Swapping residues in an antibody against a bAvd-like protein

The target was a bAvd-like domain-containing protein from Eubacterium pyruvativorans: MEPLILQKKAEILLNKEVYPVLQKFPKAEKFALCQEIKQAFYRMIRNVMLANNIKRDRIYYLQQVDADLKLLLVLFSIAREQKYITEKKAMQLQERIGELGRITGGLMKAAAAGKA

The starting antibody Fv was: VH: QVQLPESGPRLVKPSETLSLTCSVSGESISDSYGRWTWIRQHPGKGLEWIGNISSSGFTEYSPSLKTRLTISIDTSKNQFYLRLNSATAADTAVYYCARMGEFYESVDLSGKALDVWGQGTTVTVSS VL: DIVMTQSPLSLPVTPGEPASISCRSSQSLVDFFGFNSLDWYLQKPGQSPQLLIYLASKRFSGVPDRFSGSGSGTYFTLKISRVEAEDVGVYYCMQTLELPYTFGQGTKVEIK

A model of the two together, with the target as the first chain:
């Protein structure tokens, strides 16, 4: 089964922006905030795969994706407050995570209507 | 089926305000992630993007029109609006409302494009 | 502003034969996620534009499979494998990478 575009975009965001950003966090955060951000991304991507493969429970898995995207917004907001990232970088991350959130919401709507 | 009829005066005098309404049917503006868009087409010419508005009221405007342009939304009436102040003959065009929708379905689909268009309304700016 | 340049501007065709339209952008249309923010629209005579292709190559719902899009970066092509009489009109490419969003000049496809 082909990966959802949501999965492809999530992987690209993780590899191209999130990993480089996390390398600039303080070493004290390596097993704290950095790890939590990575884990939320990994879990979110796993739930995208489950939503793609298990249509009966698709809405449930997409709800888990949505929850992790919202958690990521909070975790990056904390990084901004701690000054680990600039305001500009935080806004860029919010915009890109927001796009994933809109895709997730659209997939949930389609699944609830019996279209997905 | 989503439909986007445009309405408003067909003739506008120079220096006056060009005002148009787009009435959205078949979907609630407030439930959409799409951007509600104005496009125009001058006589015998191509298409020009004017601007858009989100359901939450966030606007994006063409820089060339920004100083004269207001786009607004009324979710209770399921309508969005174009106001272009200080109209000139150069504003004579067919005006379209359109939805820049985000579509999420069928195999490998996640994009945004102008997927629904109104029928267009001709506005002439003349003395 | 990203300038979109179409070629040809006029394309006389014979029904049943292929047609090809190109669109060139003044800068790359590849977004952060690696997708090309390039759409194709058809405006049939007396009608509003309609979406044909988005993300350079994805056919919109209900668009016949004789329409295909390809290309990446700064150069894109719309192809019609077998032109039908209903395919006449003006074709536009559009970029949605950066504001202001911009269209090509249009390509008028008409029957010879």
């Amino acid at each position: 089964m082909e990966p959802l575009i949501l999965q492809k975009k999530a992987e690209i965001l993780l590899n191209k922006e999130v990993y480089p950003v996390l390398q600039k966090f303080p070493k004290a955060e390596k097993f704290a905030l950095c790890q939590e951000i990575k884990q939320a991304f990994y879990r979110m991507i796993r739930n995208v795969m489950l939503a793609n493969n298990i249509k009966r429970d698709r809405i449930y898995y997409l709800q888990q994706v949505d929850a992790d995207l919202k958690l990521l917004l909070v975790l990056f907001s904390i990084a901004r407050e701690q000054k680990y990232i600039t305001e500009k970088k935080a806004m860029q991350l919010q915009e890109r995570i927001g796009e994933l959130g809109r895709i997730t919401g659209g997939l949930m709507k389609a699944a609830a209507a019996g279209k997905a | 089926q989503v439909q986007l009829p445009e309405s408003g005066p067909r003739l506008v005098k120079p220096s006056e305000t060009l005002s148009l309404t787009c009435s959205v049917s078949g979907e609630s503006i407030s439930d959409s992630y799409g951007r509600w868009t104005w496009i125009r087409q001058h006589p015998g010419k191509g298409l020009e993007w004017i601007g858009n508005i989100s359901s939450s009221g966030f606007t994006e405007y063409s820089p060339s029109l920004k100083t004269r342009l207001t786009i607004s939304i009324d979710t209770s009436k399921n309508q969005f609006y174009l106001r272009l102040n200080s109209a000139t003959a150069a504003d004579t065009a067919v005006y379209y409302c359109a939805r820049m929708g985000e579509f999420y379905e069928s195999v490998d689909l996640s994009g945004k494009a102008l997927d629904v268009w109104g029928q267009g309304t001709t506005v002439t700016v003349s003395s | 502003d990203i300038v979109m340049t179409q070629s040809p501007l006029s394309l006389p065709v014979t029904p049943g034969e292929p047609a090809s339209i190109s669109c060139r952008s003044s800068q790359s249309l590849v977004d952060f996620f690696g997708f090309n923010s390039l759409d194709w629209y058809l405006q049939k005579p007396g009608q509003s534009p309609q979406l044909l292709i988005y993300l350079a190559s994805k056919r919109f719902s209900g668009v016949p499979d004789r329409f295909s899009g390809s290309g990446s970066g700064t150069y894109f092509t719309l192809k019609i494998s077998r032109v039908e009489a209903e395919d006449v009109g003006v074709y536009y490419c559009m970029q949605t990478l950066e504001l202001p969003y911009t269209f090509g000049q249009g390509t008028k496809v008409e029957i010879k």

The site was mostly helical, with exposed isoleucines and leucines among lysines, arginines and glutamates. Heavy-chain CDR-H3 lay against target Ile5 and the stretch from Arg102 to Leu107, while light-chain CDR-L1 reached Lys9 through Glu17, Arg96 and Glu99. Numbering runs sequentially along each chain, and residues without a chain label belong to the target. All structures and binding effects here were inferred by computation, not observed.

The first design, heavy-chain p.Ser106Gly with light-chain p.Leu99Glu, was predicted to bind better than the start. Neither old residue had a lasting contact, and only the glycine gained any, grazing Lys115 and Ala116. The antibody shifted, bringing heavy-chain Leu109 onto Ile103 and heavy-chain Ser110 off Ile5. Glycine's flexibility may have let the loop resettle. This became the parent sequence, the running best on which new designs were built.

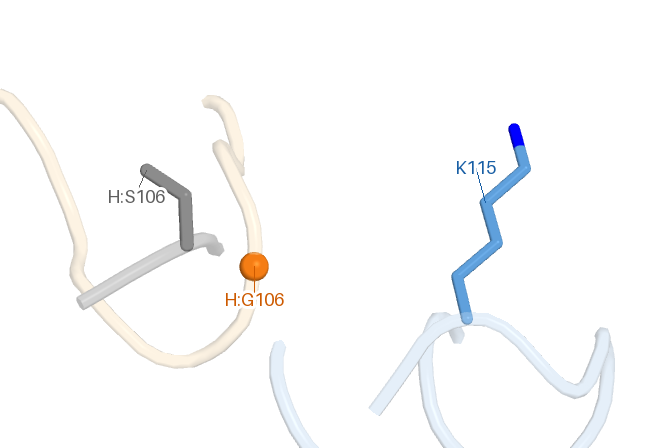
Heavy-chain p.Ser106Gly near Lys115, with the old side chain gray, the new orange and the target blue. Throughout, dashed lines are the polar contacts of just the one model drawn; the discussion ignores those that don't recur across predictions.

Heavy-chain p.Tyr104Gly/p.Asp108Glu with light-chain p.Phe32Tyr/p.Phe33Asp was far inferior by the score, with no reliable placement on the target. Heavy-chain Tyr104 had hydrogen-bonded to the backbone of Ile103, Gly106 and Leu107, and light-chain Phe33 had rested on Lys9, Ile12, Arg96 and Glu99. Losing both rings probably removed much buried surface.

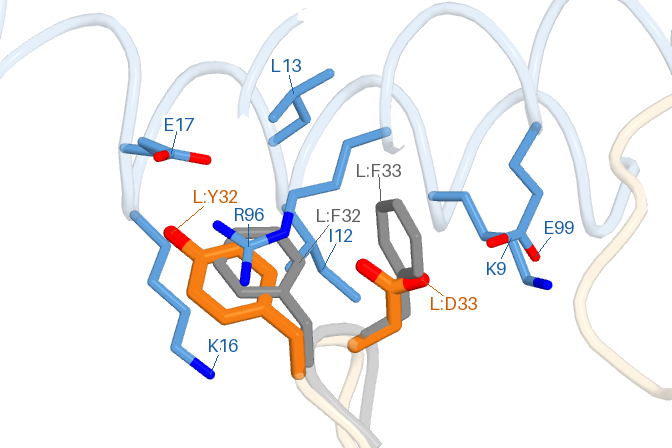
Light-chain p.Phe32Tyr/p.Phe33Asp overlaid on the parent pose, near Ile12, Lys16 and Arg96.

Heavy-chain p.Leu109Tyr/p.Ser110Ala with light-chain p.Phe35Asp was favored by the calculation. The tyrosine kept leucine's contact with Ile103, and the alanine, like the serine, made no persistent contact. Light-chain position 35 traded packing on Ile5 and Lys9 for a salt bridge to Lys9, a plausible source of the gain, although heavy-chain Glu27 lost its bridge to Lys109. All three swaps entered the parent sequence.

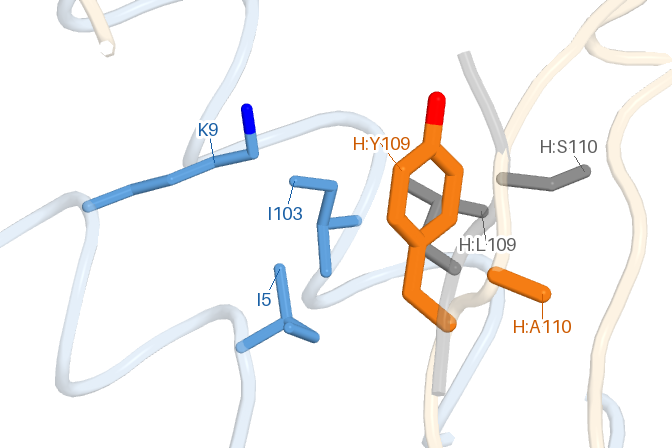
Heavy-chain p.Leu109Tyr/p.Ser110Ala beside Ile5, Lys9 and Ile103.

Heavy-chain p.Asp108Tyr with light-chain p.Phe33Glu was expected to hurt badly, and no convincing complex emerged. The aspartate had nestled against Leu4 and Ile5, hydrogen-bonding to the Ile5 backbone. The new glutamate may also have put an unwelcome charge beside Ile12 and Glu99.

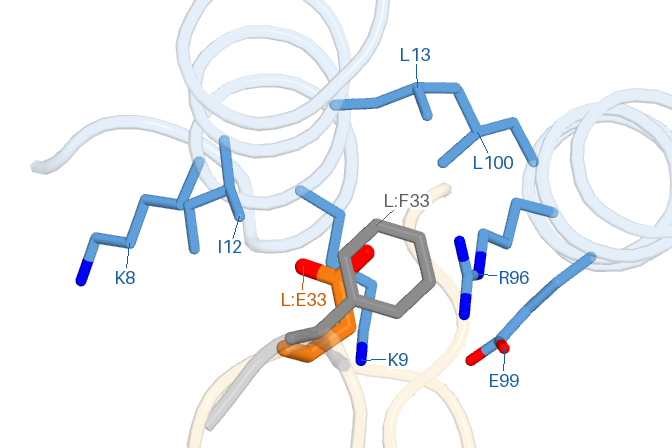
Light-chain p.Phe33Glu overlaid on the parent pose, among Lys9, Ile12 and Glu99.

Heavy-chain p.Val107Ile with light-chain p.Phe32Glu/p.Phe33Lys/p.Asp35Gln was predicted to destabilize the complex greatly, leaving its arrangement uncertain. Light-chain Phe32 had covered Ile12, Leu13, Lys16, Glu17 and Arg96. Long charged side chains have nonpolar stems that pack well on rings, so charges were probably poor substitutes for the phenylalanines. Glutamine also could not keep the Lys9 salt bridge.

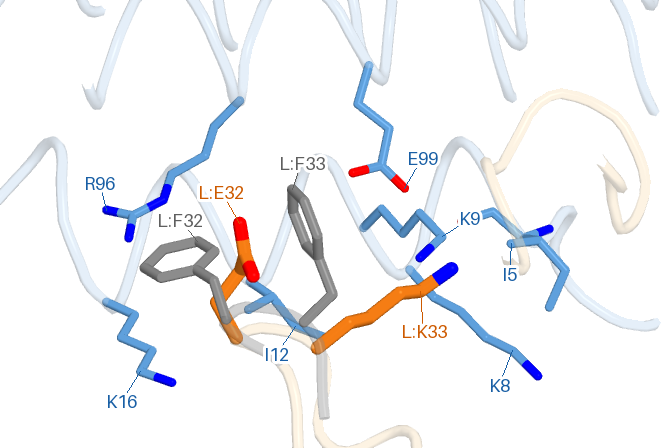
Light-chain p.Phe32Glu/p.Phe33Lys overlaid on the parent pose, near Lys9, Ile12, Lys16 and Arg96.

Heavy-chain p.Glu102Gln/p.Tyr104Met with light-chain p.Phe32Tyr was strongly disfavored by the calculation and could not be placed with confidence. The glutamate had only brushed Arg102, so the other swaps seemed likelier causes. Methionine lacked the flat ring that had covered Gly106 and Leu107, and tyrosine added a hydroxyl near Ile12 and Leu13.

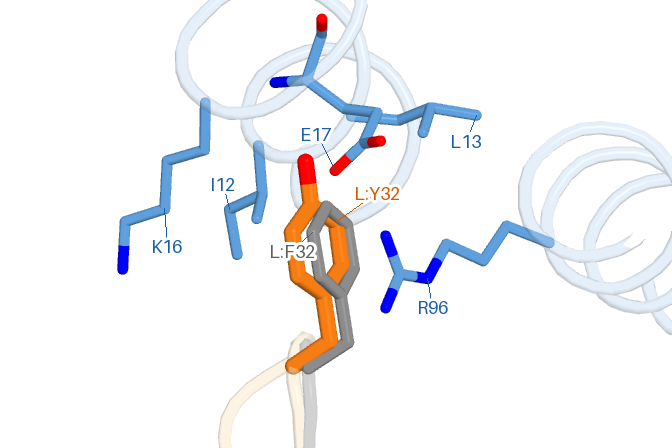
Light-chain p.Phe32Tyr with Ile12, Leu13, Lys16, Glu17 and Arg96.

Heavy-chain p.Ser55Tyr/p.Thr59Ala/p.Asp108Tyr was predicted to bind much worse, without a dependable pose. The two CDR-H2 residues had no regular contact with the target, which pointed toward the aspartate. A small carboxylate suits backbone amides near the start of a helix, as at Ile5, and a bulky ring probably could not imitate it.

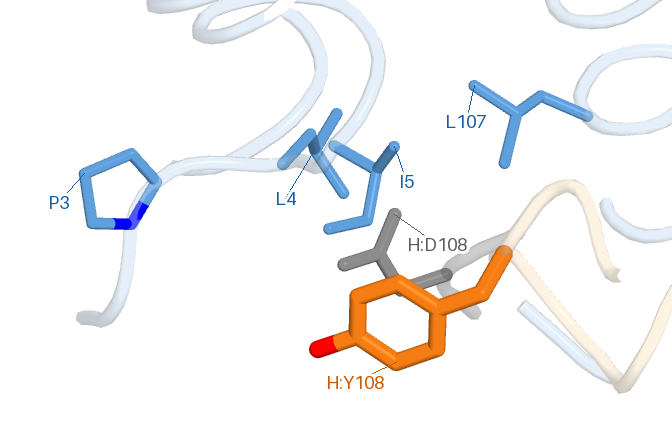
Heavy-chain p.Asp108Tyr beside Pro3, Leu4, Ile5 and Leu107.

Heavy-chain p.Tyr33Phe/p.Val107Ser with light-chain p.Phe32Ser was markedly inferior by the score, and its binding mode was unresolved. The tyrosine had leaned on Arg102 and Gly105, and the valine on Arg58 and Ala116. Shrinking light-chain Phe32 to serine probably gave up the most packing.

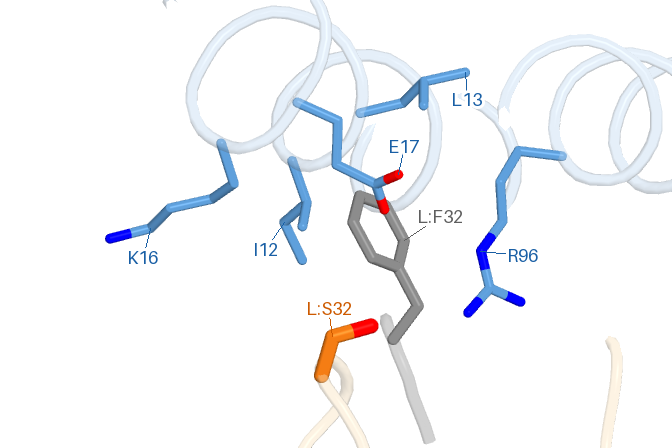
Light-chain p.Phe32Ser facing Ile12, Leu13, Lys16 and Arg96.

Heavy-chain p.Tyr104Trp/p.Asp108Asn with light-chain p.Phe33Met/p.Asp35Met was expected to hurt severely, and gave no trustworthy pose. The swaps preserved some aromatic and nonpolar character, but removed the acids facing the Ile5 backbone and Lys9. Shape and charge may both have mattered.

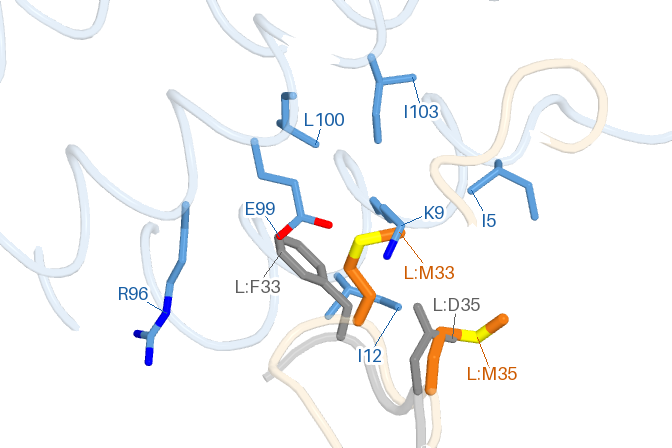
Light-chain p.Phe33Met/p.Asp35Met overlaid on the parent pose, near Lys9, Ile12 and Leu100.

Heavy-chain p.Asp108Gly/p.Tyr109Asp was predicted to destabilize the complex substantially. Glycine lost the Ile5 hydrogen bond and merely skimmed Ile5, Ile103 and Leu107, while the new aspartate gave up tyrosine's packing on Ile103. Heavy-chain Ala110 moved onto Ile103, but heavy-chain Tyr104 left Leu107 and light-chain Asp35 approached the like-charged Glu99. The loop's grip on the nonpolar patch appeared to loosen.

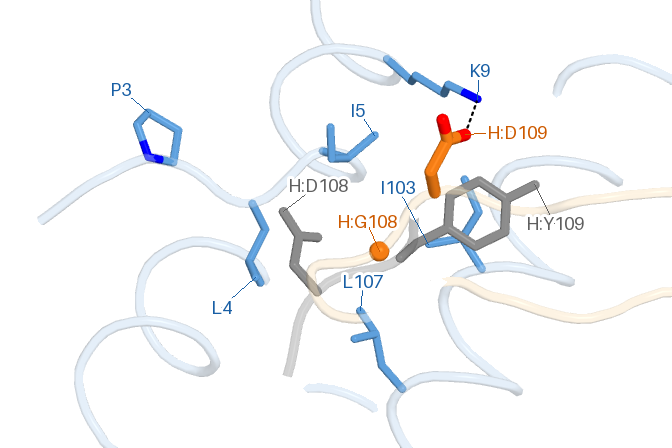
Heavy-chain p.Asp108Gly/p.Tyr109Asp near Leu4, Ile5, Ile103 and Leu107.

Heavy-chain p.Tyr33Met/p.Asp108Val was heavily disfavored by the calculation, with no credible placement. Valine might have seemed suited to Leu4 and Ile5, but its side chain cannot accept a hydrogen bond. Methionine meanwhile removed the ring that had lain over Gly105.

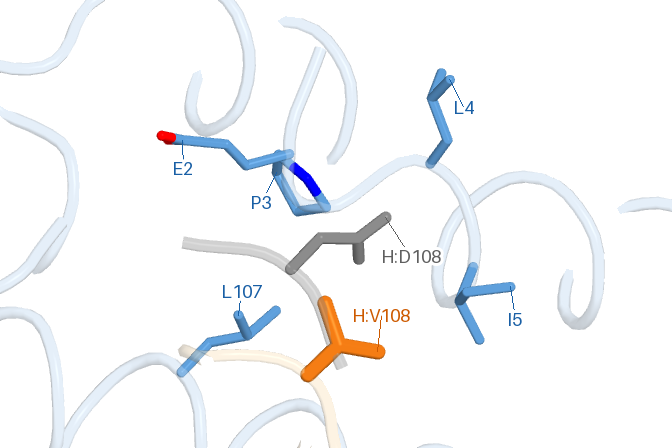
Heavy-chain p.Asp108Val next to Pro3, Leu4, Ile5 and Leu107.

Heavy-chain p.Tyr104Phe/p.Asp108Ile with light-chain p.Phe32Trp/p.Phe33Val was predicted to bind far worse, and the pose was uncertain. Every new side chain was hydrophobic, but this sacrificed the carboxylate at Ile5 and reshaped both rings around Ile12 and Arg96. Hydrophobicity alone was apparently insufficient.

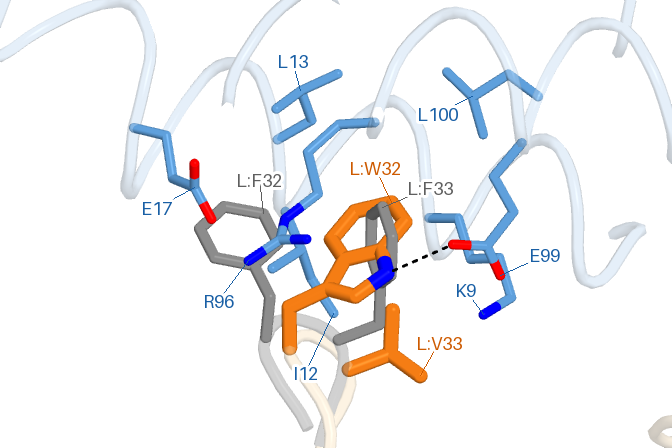
Light-chain p.Phe32Trp/p.Phe33Val among Lys9, Ile12, Leu13 and Arg96.

Heavy-chain p.Asp108Leu with light-chain p.Phe32Lys was greatly inferior by the score and yielded no reliable complex. Leucine could not reproduce the Ile5 hydrogen bond, and lysine brought a possibly repulsive charge to where the ring had met Lys16 and Arg96.

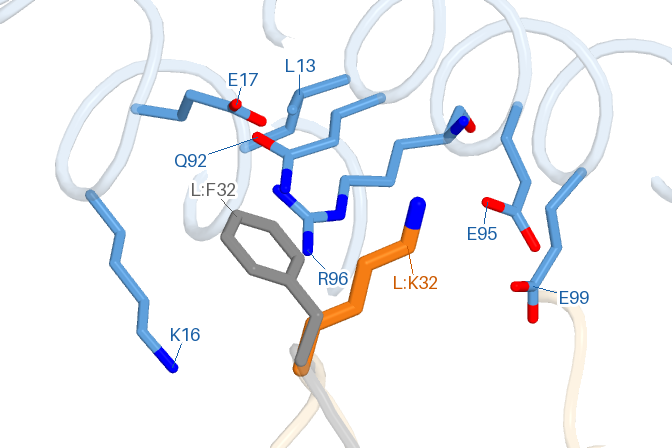
Light-chain p.Phe32Lys overlaid on the parent pose, near Lys16, Glu17 and Arg96.

Heavy-chain p.Tyr104Met/p.Val107Pro with light-chain p.Asp35Gly was expected to hurt considerably, with no settled pose. The ring on Gly106 and the acid paired with Lys9 both went, and proline may have constrained the loop where valine had met Arg58.

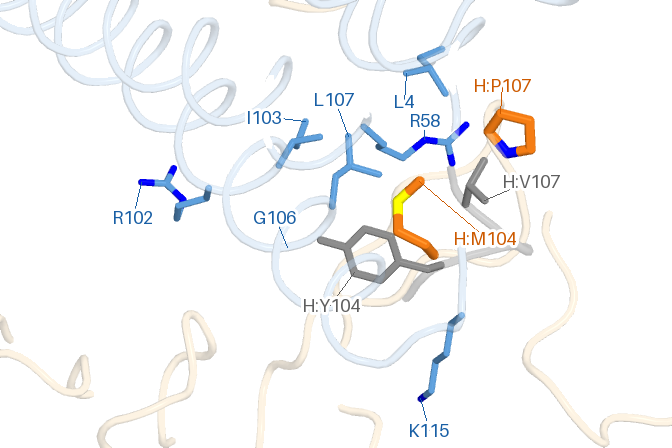
Heavy-chain p.Tyr104Met/p.Val107Pro overlaid on the parent pose, near Arg58, Gly106 and Leu107.

Heavy-chain p.Val107Tyr/p.Asp108Tyr was predicted to bind much worse, and could not be positioned reliably. Two large rings replaced compact residues that had fitted against Arg58, Ala116, Leu4 and Ile5. Crowding and loss of the carboxylate were both possible causes.

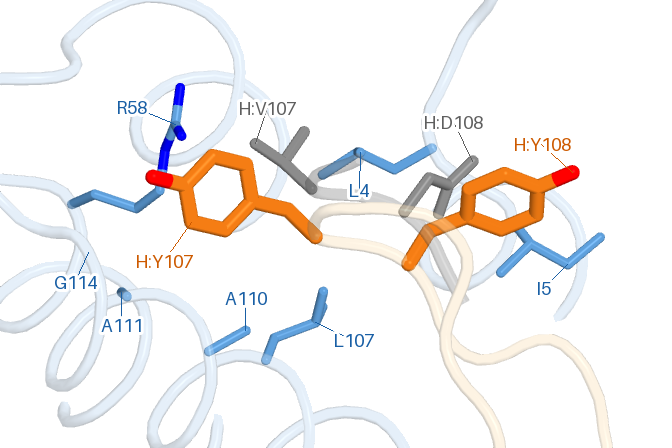
Heavy-chain p.Val107Tyr/p.Asp108Tyr with Leu4, Ile5, Arg58 and Leu107.

Heavy-chain p.Phe58Tyr/p.Glu102Ile/p.Val107Ser with light-chain p.Ser37Lys was predicted to stabilize the complex. The serine kept valine's contact with Ala116 and hydrogen-bonded to Arg58 through its own backbone. The isoleucine only grazed Arg102, like the glutamate, and the other two positions stayed out of steady contact. Heavy-chain Tyr104 gained a hydrogen bond to the Gly106 backbone, and heavy-chain Tyr109 reached Ile5. No swap could take sole credit, but the serine's earlier poor showing now seemed due to its companions. This became the parent sequence.

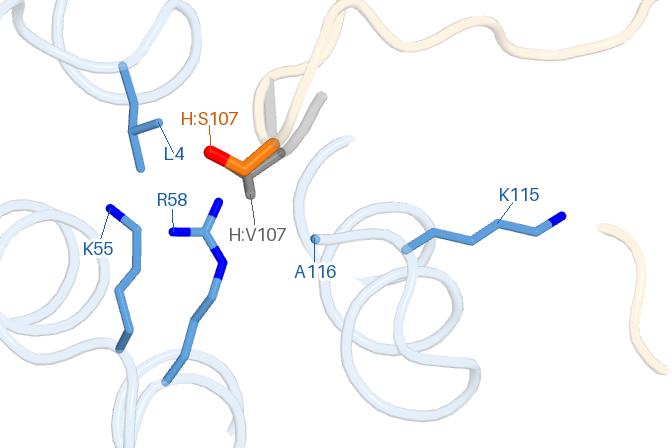
Heavy-chain p.Val107Ser near Lys55, Arg58 and Ala116.

Heavy-chain p.Gly106Ser/p.Asp108Arg/p.Tyr109Asp/p.Lys112Arg was sharply disfavored by the calculation. Heavy-chain Arg108 left Leu4 and Ile5 to hydrogen-bond with Asn52 and the Glu2 backbone, while the new aspartate lost tyrosine's hold on Ile5 and Ile103. Heavy-chain Arg112 formed a salt bridge with Glu99 but stayed near Arg102, and hydrogen bonds to Arg58, Gly106 and Lys109 vanished. The new polar contacts apparently could not repay these losses.

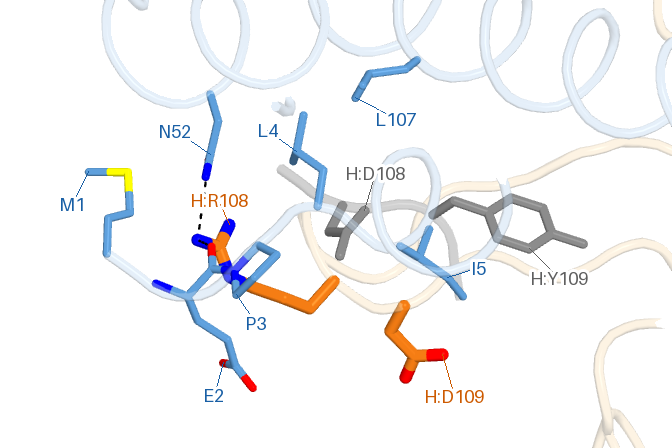
Heavy-chain p.Asp108Arg/p.Tyr109Asp near Glu2, Leu4, Ile5 and Asn52.

The best design overall was therefore the sixteenth, which also carried the swaps of the first and third. It had a confidently modelled interface and was far superior to the start by the score: VH: QVQLPESGPRLVKPSETLSLTCSVSGESISDSYGRWTWIRQHPGKGLEWIGNISSSGYTEYSPSLKTRLTISIDTSKNQFYLRLNSATAADTAVYYCARMGIFYEGSDYAGKALDVWGQGTTVTVSS VL: DIVMTQSPLSLPVTPGEPASISCRSSQSLVDFFGDNKLDWYLQKPGQSPQLLIYLASKRFSGVPDRFSGSGSGTYFTLKISRVEAEDVGVYYCMQTLEEPYTFGQGTKVEIK

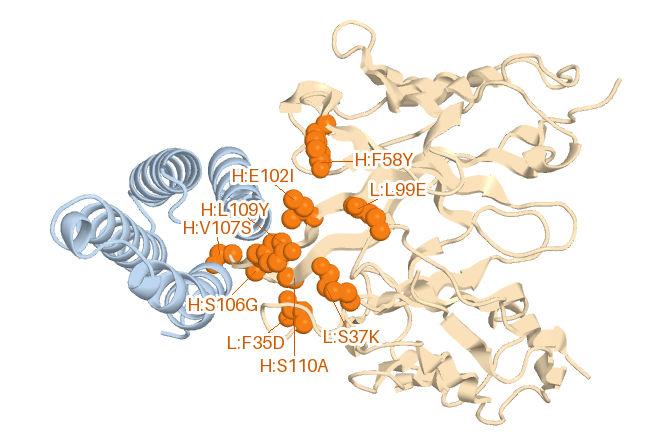
The final complex, with the target pale blue, the antibody pale orange and side chains differing from the start as orange spheres.

The predictions favored aromatic rings on this target's nonpolar surfaces: light-chain Phe32 and Phe33 around Ile12 and Arg96, heavy-chain Tyr33 and Tyr104 over Gly105 to Leu107, and heavy-chain Tyr109 on Ile5 and Ile103. They also favored short acids, with heavy-chain Asp108 at the Ile5 backbone and light-chain Asp35 at Lys9, and accommodated small residues at heavy-chain positions 106 and 107.

They argued against charging or reshaping the light-chain phenylalanines, replacing heavy-chain Tyr104 or Asp108, and putting an acid at heavy-chain position 109. Because swaps always came in groups, these preferences were inferences from recurring patterns. The predicted gains came from adjusting the residues around that core while leaving it intact.